Side-chain substitutions in a minibinder against an aldolase-family protein

The target was an HpcH/HpaI aldolase/citrate lyase domain-containing protein from Paenibacillus.

Target sequence: MTEQRNASLTAEKLKRREKLFGTMISCITWTGIVPLLAKRKLDFAIFELEHNHYDWSELEALLRTANMTGLTAFVRVTDIAYHQVSKVLDLGADGVLIPRIERLEQLEQVIDMVRLPPRGKKGVGGYDFAVDDLQEKIARYNKEKQILIQVESPQAAESLDKMLETGEVAGAIVGPYDMSVSLGIPGQFDHPRFRETVMDIIRICDRHRVSCGMFMGGEADMRHWRAQGMNIIWSGSDLGCLLDGYNRLCDMVDKVD

Starting binder sequence: SERIKRIKKNIIREMELVRNAFRKANGPDNDEGDKWLEEAKKIILDVDDDLVDDVDLVDLGLDLSFGFIASNPKLSAYLSSN

The two are predicted to dock like this:
Amino acid sequence: MTEQRNASLTAEKLKRREKLFGTMISCITWTGIVPLLAKRKLDFAIFELEHNHYDWSELEALLRTANMTGLTAFVRVTDIAYHQVSKVLDLGADGVLIPRIERLEQLEQVIDMVRLPPRGKKGVGGYDFAVDDLQEKIARYNKEKQILIQVESPQAAESLDKMLETGEVAGAIVGPYDMSVSLGIPGQFDHPRFRETVMDIIRICDRHRVSCGMFMGGEADMRHWRAQGMNIIWSGSDLGCLLDGYNRLCDMVDKVD
Amino acid sequence: SERIKRIKKNIIREMELVRNAFRKANGPDNDEGDKWLEEAKKIILDVDDDLVDDVDLVDLGLDLSFGFIASNPKLSAYLSSN
């Protein structure tokens, strides 16, 4: 009997398009960060592989710790490559976030790397499959492992409708900096072209009943995009929050003279 | 606390999967995995729910599972080949 994990709750929230909050783990390798975050009102953490030099054993320890605490753990991979996408799932990830995806054909490759037969071409690996009923485990695995995509160029937005038609994408997350650069308006998040592009993405996601979100740093942006229909808030990072904490202490001590 | 009991249950489930992998790697007649599992479960369950923090409990769970894998060459090889 499989007990319901917090990972299962997050998967149900994605399906129902309920409010989700998650953060980024970009540099801390200490596994204790995971149970500490699991005590908070977080639905998920995304472990950043692209800008971090985790070895596989470090990443596995973090992901298995997330499994033990029930914190949903996604991994942002660096590329659409079997040795990353399938590997992080074998190490215990609850899903993957695919950056810089622009074409349906790329999503089809990701589906093959995430899903076991008959839905895809992923191999059976690791001790997760050391079970009596392998057929049941495969079916649960294909249902439970989530594919998230980053929409961070106009080309991705143009392909989004076709990608969501596959039924395989649990959520689309706007990458605001890369989107603004791709639109030729770097960093101009108030620009009408940026805001209308994000609105188009929200409308496409709503049509397919797929969760939509963005990396957001400020309360005003969170309120605005929530009101427009985004349900995934991805915000903060381990390093950023740590530095903010010490900046507040520094400011406090500077006033104690 | 109920959170600590849930973490213990999750750790034991992970350890059961490791024991099952040991059986696949070493054969069903080798009971070393079963003996390890029973001792490891006792260690996890004997931790005082009211005194342990989450970090220490998870570290213990990781140490038990990864330590067993590392000390069993056939199990390590089986898991590396998948």

All structures described here, and all gains, losses and neutral effects, were computed rather than measured.

The first round combined D54->Y and V55->I, and the prediction was a far worse binder. On the binder's third helix, D54 had lain against the target's P35 and formed a salt bridge with its K39, while V55 had nestled among the target's W30, G32, P35 and L36. The variant could not be placed reliably on the target. Tyrosine removed the charge and both substitutions added bulk, so crowding or the lost ion pair may have been responsible.

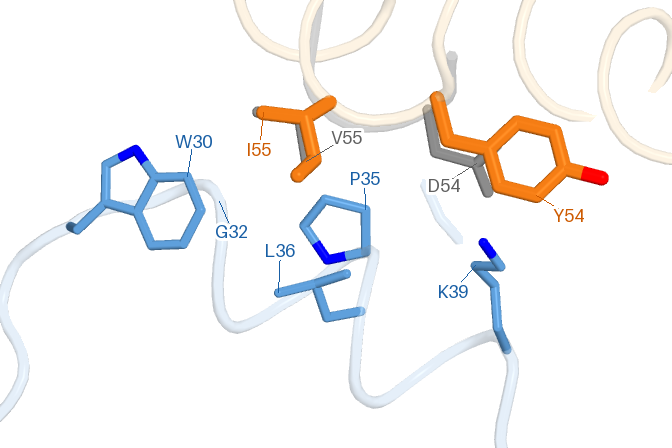
D54->Y and V55->I near the target's W30, G32, P35, L36 and K39, with old side chains in gray, new ones in orange and target residues in blue. Throughout, dashed lines are the polar contacts of just the one model drawn; the description keeps to bonds found in a majority of the models.

With N20->L and L79->M included, the binder was predicted to underperform the working design, still the starting sequence. N20, on the first helix, had formed a hydrogen bond to the backbone of the target's A130. Leucine touched both A130 and V131, but its side chain could not make that bond. On the fourth helix, methionine kept the contact of L79 with the target's Y127, although the binder's I69 lost its own. The added nonpolar contact may not have repaid these losses.

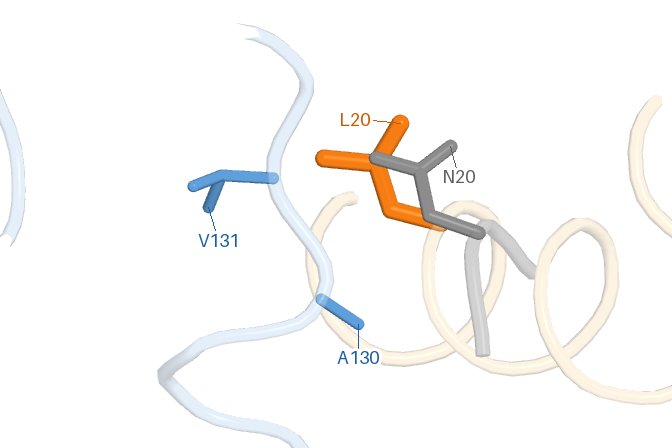
N20->L beside the target's A130 and V131.

The V58->T variant bound the target better, according to the prediction, and became the working design. Both residues rested against the target's T65 and M68 from the third helix, so the contacts did not explain the gain. Threonine has nearly the shape of valine, with a hydroxyl replacing a methyl group, and may have better suited a partly polar spot.

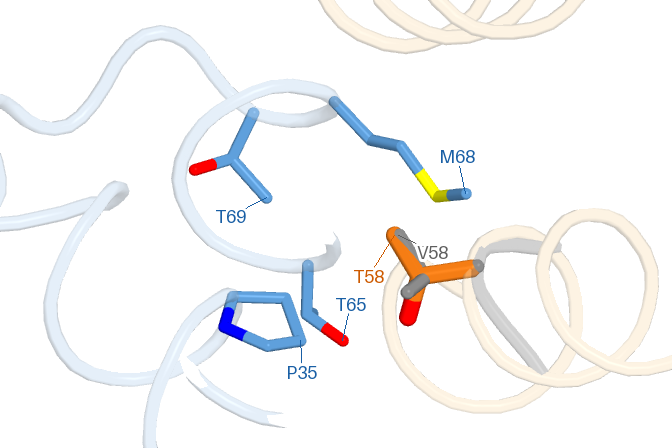
V58->T among the target's P35, T65, M68 and T69.

The L79->V variant was expected to bind on par with the working design. Leucine had touched the target's G126 and Y127, whereas the shorter valine touched only Y127, and the binder's T58 lost contact with the target's M68. Position 79 apparently tolerated a smaller nonpolar residue, but the substitution was not kept.

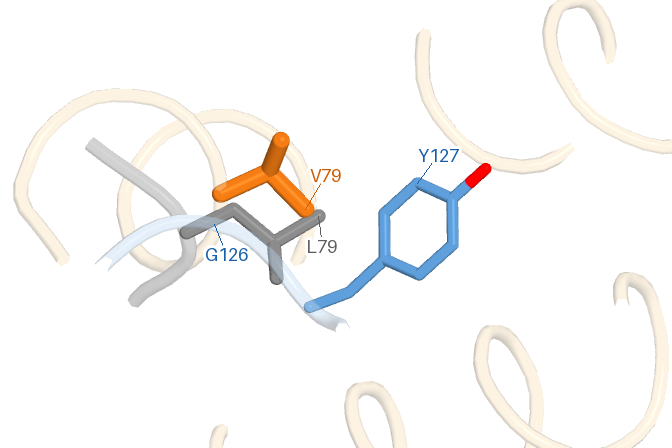
L79->V beside the target's G126 and Y127.

For E14->L together with L79->V, the model estimated greatly diminished binding and found no dependable binding position. E14, on the first helix, had formed a salt bridge with the target's R64 and a hydrogen bond with its Y127, despite lying near the like-charged D128. Leucine could supply neither bond. Because L79->V alone had been neutral in the same design, the loss of the glutamate was the likely cause.

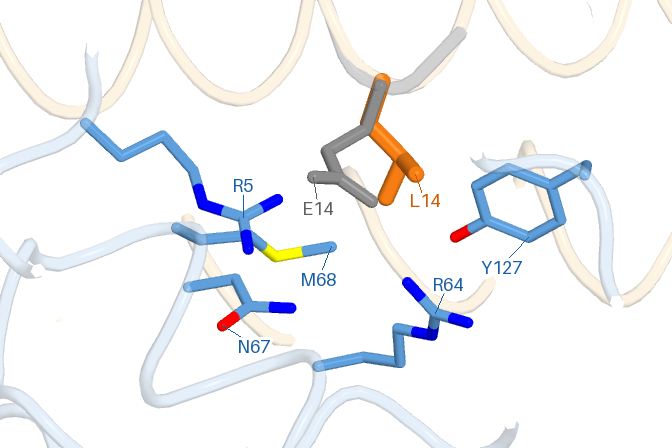
E14->L laid onto the earlier design's pose, near the target's R5, R64, N67, M68 and Y127.

The next substitution, L62->M, gave a worse predicted binder. From the third helix, leucine had contacted the target's T31 and M68. Methionine kept M68 and reached A61 and R64, but left T31. Its neighbors on the binder also suffered: D59 lost its hydrogen bond to T31, V55 its contact with W30, and T58 its contact with M68. The longer, unbranched side chain seemed to unsettle the seating of the helix.

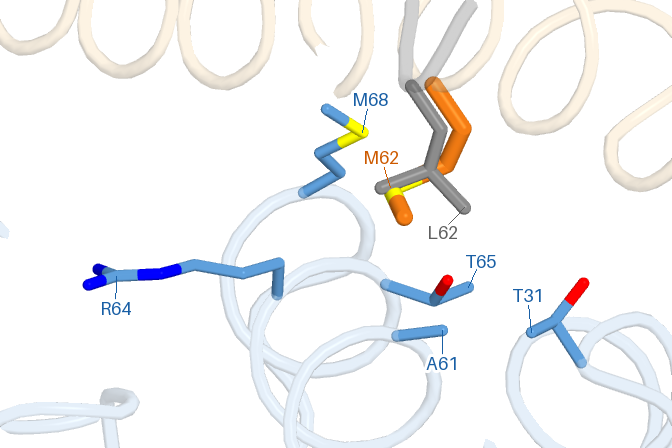
L62->M among the target's T31, A61, R64, T65 and M68.

Carrying S65->I and N82->S, the binder was predicted to outbind the working design, and both substitutions were retained. S65, on the third helix, had made no consistent target contact, while isoleucine brushed the target's M68 and Y127. At the binder's C-terminus, asparagine had only grazed the target loop from V124 to G126, and the smaller serine settled against G125. The binder's R13 also gained a salt bridge with the target's E3. Added nonpolar surface and a closer fit to the loop were both plausible benefits, but this round could not separate them.

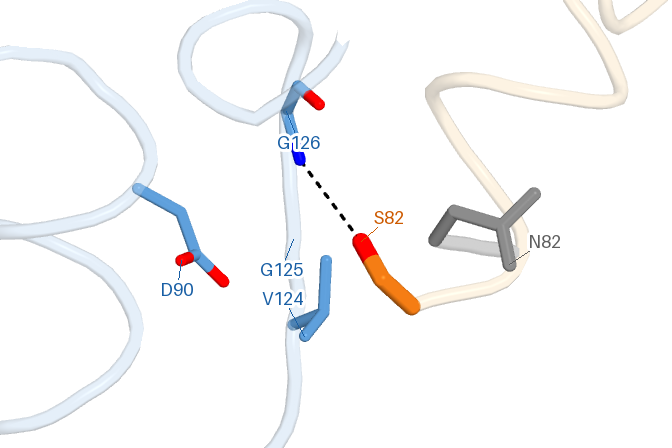
N82->S near the target's D90, V124, G125 and G126.

The T58->V variant bound the target less well in the model, so threonine stayed. Valine again touched the same target residues, T65 and M68. This reversal supported the preference for threonine in a second sequence background, although no hydrogen bond appeared that would account for it.

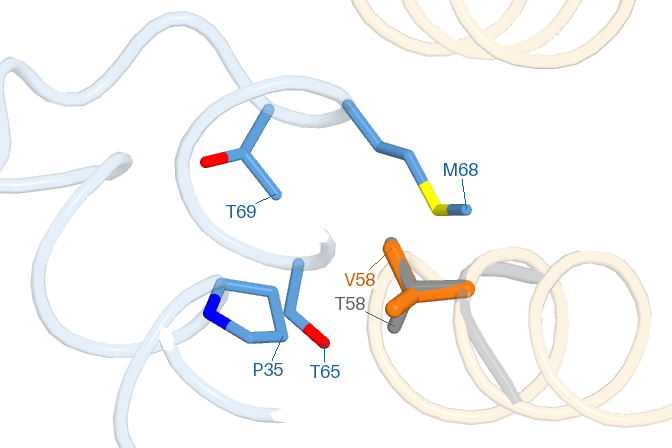
T58->V among the target's P35, T65, M68 and T69.

The variant with I11->D and K24->Y was expected to bind far more weakly than the working design, and no reliable complex emerged. Both positions lay on the first helix, where I11 had covered the target's M68 and K24 had leaned on its A130. Pressing a carboxylate against methionine would cost it favorable contact with water, which offered a reasonable explanation, though the bulky tyrosine could also have contributed.

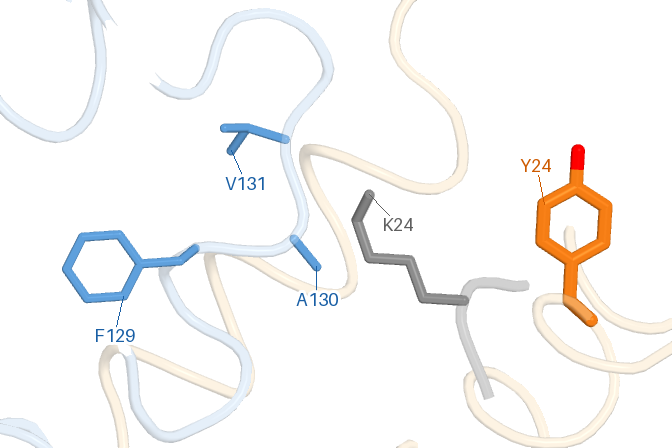
K24->Y laid onto the earlier design's pose, near the target's F129, A130 and V131.

With N10->M and L17->F, both on the first helix, the model estimated a large drop in binding. N10 had formed a hydrogen bond to the backbone of the target's M68. Methionine spread across M68, T69 and G70 but gave up that bond, while phenylalanine touched the target's Y127 as leucine had. The salt bridges from the binder's E14 to R64 and from its R13 to E3 disappeared. The larger side chains may have gained surface at the expense of well-aligned polar interactions.

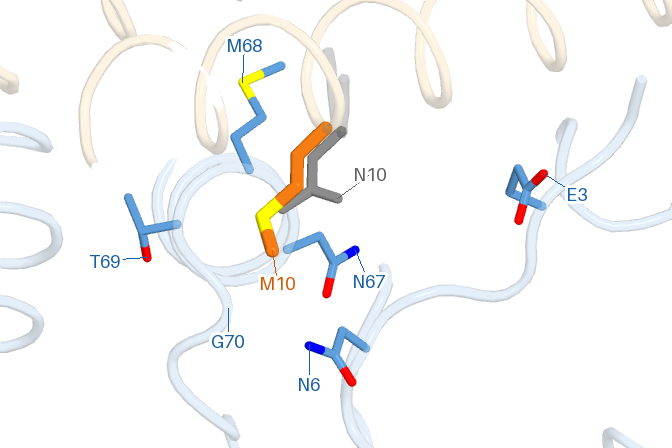
N10->M near the target's N67, M68, T69 and G70.

Pairing A21->D with I65->F produced a far worse predicted binder. A21, on the first helix, had only skimmed the target's Y127 and A130, and aspartate brought a charge up against Y127. Phenylalanine pressed on the target's R64 and M68 in place of the light contacts of isoleucine. The binder's V18 lost Y127, and its R13 lost the bridge to E3. Either the charge or the large ring could have disturbed the packing around the tyrosine.

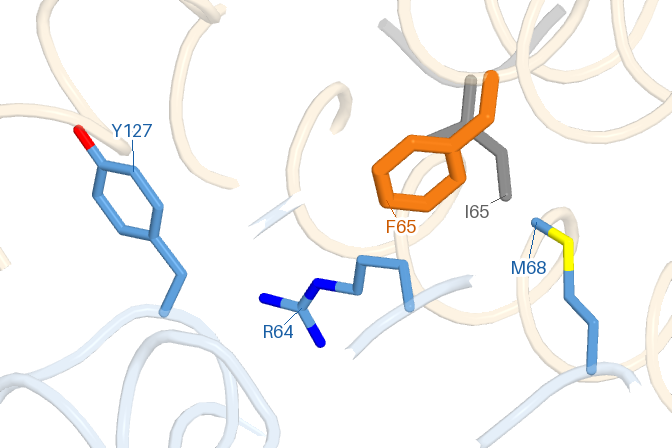
I65->F beside the target's R64, M68 and Y127.

Once I11->E and E14->R were included, the binder was predicted to fall far short of the working design, with no trustworthy placement on the target. Glutamate again put a charge where isoleucine had covered the target's M68. Arginine at position 14 might have complemented the target's D128, but it would also have faced the positive R64, the former salt-bridge partner. Both substitutions were chemically suspect, and their effects could not be told apart.

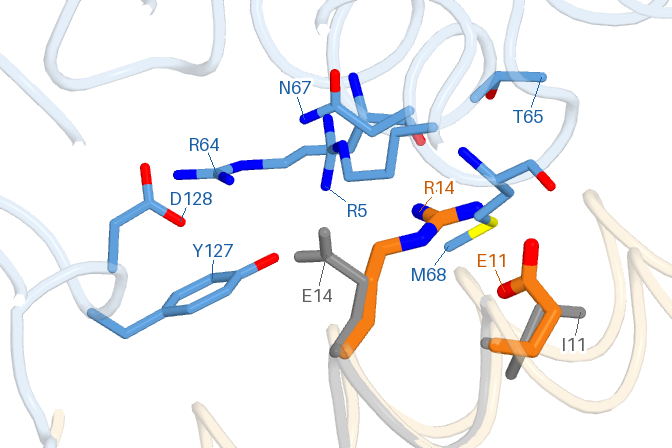
I11->E and E14->R laid onto the earlier design's pose, near the target's R64, M68, Y127 and D128.

The variant combining N20->Y and S82->N bound the target worse, by the computed estimate. Tyrosine stayed against the target's A130 but, like leucine earlier, lacked the hydrogen bond to its backbone. Asparagine at position 82 still touched the target's G125, and the bridge from the binder's R13 to E3 was lost. The missing hydrogen bond fitted both replacements of N20, although neither was tested alone.

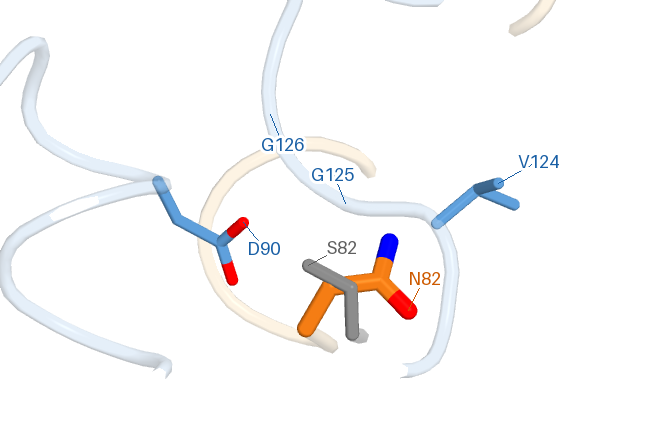
S82->N near the target's D90, V124, G125 and G126.

The variant with L62->I and F66->N was expected to show much weaker binding than the working design. Isoleucine kept the target's M68 but lost T31. F66, on the third helix, had lain across the target's E60, A61 and R64, where asparagine found no lasting contact. The binder shifted, and its E14 lost the hydrogen bond to Y127. The phenyl ring had probably braced the helix against alanine and the aliphatic parts of the two charged residues, though the change at position 62 may have shared the blame.

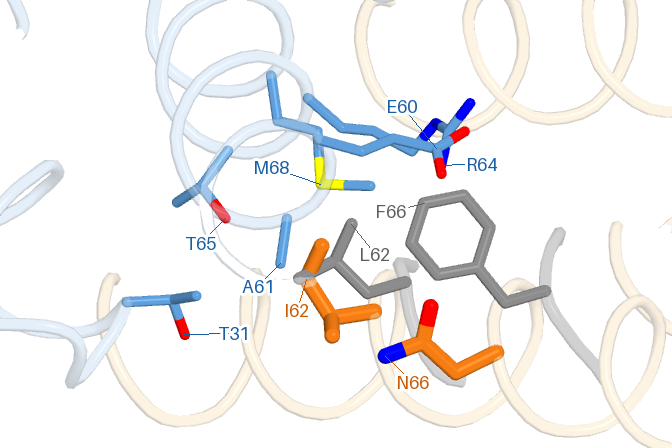
L62->I and F66->N near the target's T31, E60, A61, R64 and M68.

The model estimated that I11->L with L62->M sharply reduced binding, leaving no credible arrangement of the complex. Both original residues had contacted the target's M68, and both replacements were nonpolar. L62->M alone had done less harm in an earlier design, which suggested that shape mattered at position 11 as well as hydrophobicity.

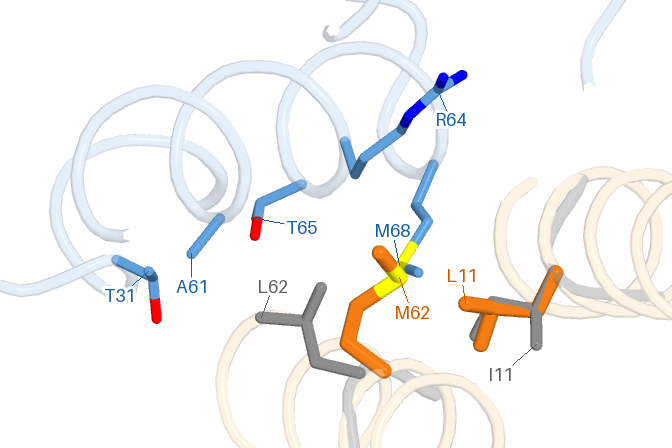
I11->L and L62->M laid onto the earlier design's pose, near the target's T31, A61, R64, T65 and M68.

Combining T58->V and S82->N gave a worse predicted binder. Valine added the target's P35 to its contacts with T65 and M68, while asparagine only skirted the target's D90 and the loop from V124 to G126. The binder's R13 again lost its bridge to E3. Since T58->V alone had been unfavorable, the result said little about position 82.

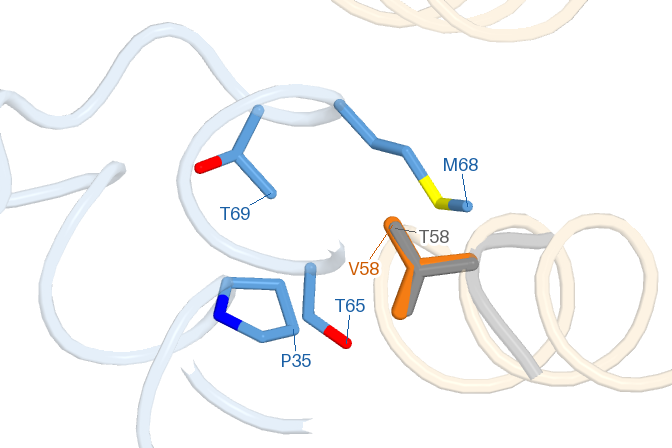
T58->V among the target's P35, T65, M68 and T69.

With K24->L and L79->V included, the binder was predicted to outbind the working design, and both were kept. Leucine replaced lysine against the target's A130, offering an uncharged surface to a nonpolar residue. Valine remained on the target's Y127, and its backbone now formed a hydrogen bond with the backbone of G126. L79->V had been neutral before positions 65 and 82 changed, so the gain could have come from leucine, from valine in its new setting, or from both. The bridge from the binder's R13 to E3 was lost here too, suggesting that it was dispensable.

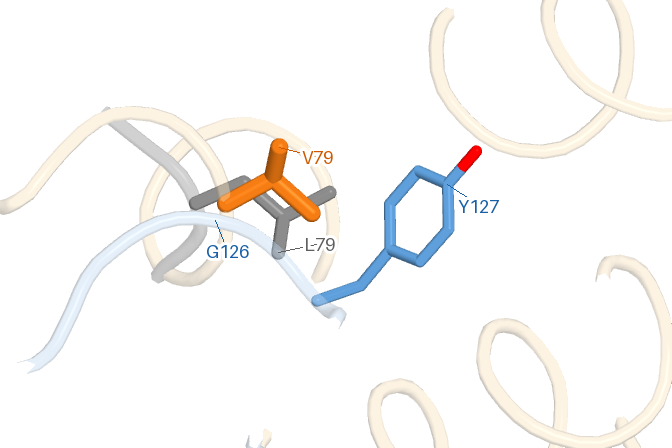
L79->V beside the target's G126 and Y127.

This design was the best overall. It carried K24->L, V58->T, S65->I, L79->V and N82->S, had a confidently modelled interface, and was predicted to bind far better than the starting sequence.

Final binder sequence: SERIKRIKKNIIREMELVRNAFRLANGPDNDEGDKWLEEAKKIILDVDDDLVDDVDLTDLGLDLIFGFIASNPKLSAYVSSS

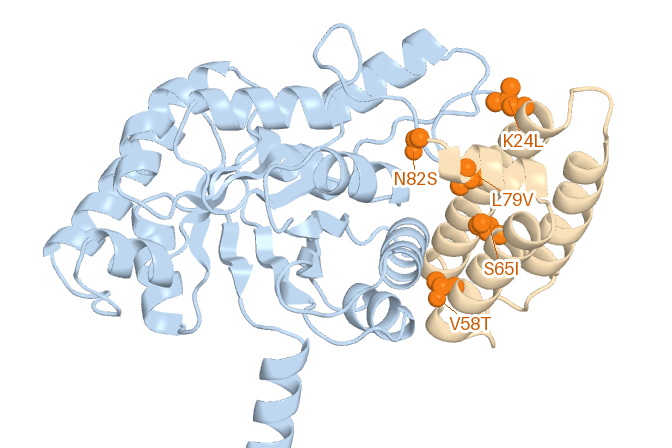
The final complex, with the target in pale blue, the binder in pale orange and the side chains that differ from the start as orange spheres.

For this target, the predictions favored close nonpolar packing around its M68 and Y127, secured by a few polar bonds. The binder's I11 and L62 covered M68, with threonine preferred over valine beside them at position 58. Its L17, V18, I69 and V79 gathered around Y127, and I65 had been introduced between the two patches. F66 supplied a ring against the target's E60, A61 and R64, while D54 and V55 met the surface around P35. The favored polar residues were E14 for the target's R64 and Y127, N10 and N20 for the backbones of M68 and A130, and D59 for T31. Leucine at position 24 and serine at 82 belonged to improved pairs.

The predictions disfavored losing the carboxylate at binder position 14, lengthening leucine 62 to methionine, and restoring valine at 58. Judging only from paired substitutions, they also argued against charges at 11 or 21, larger residues at 17, 54, 55 or 65, removing the ring at 66, and trading the hydrogen bonds of N10 and N20 for additional nonpolar surface.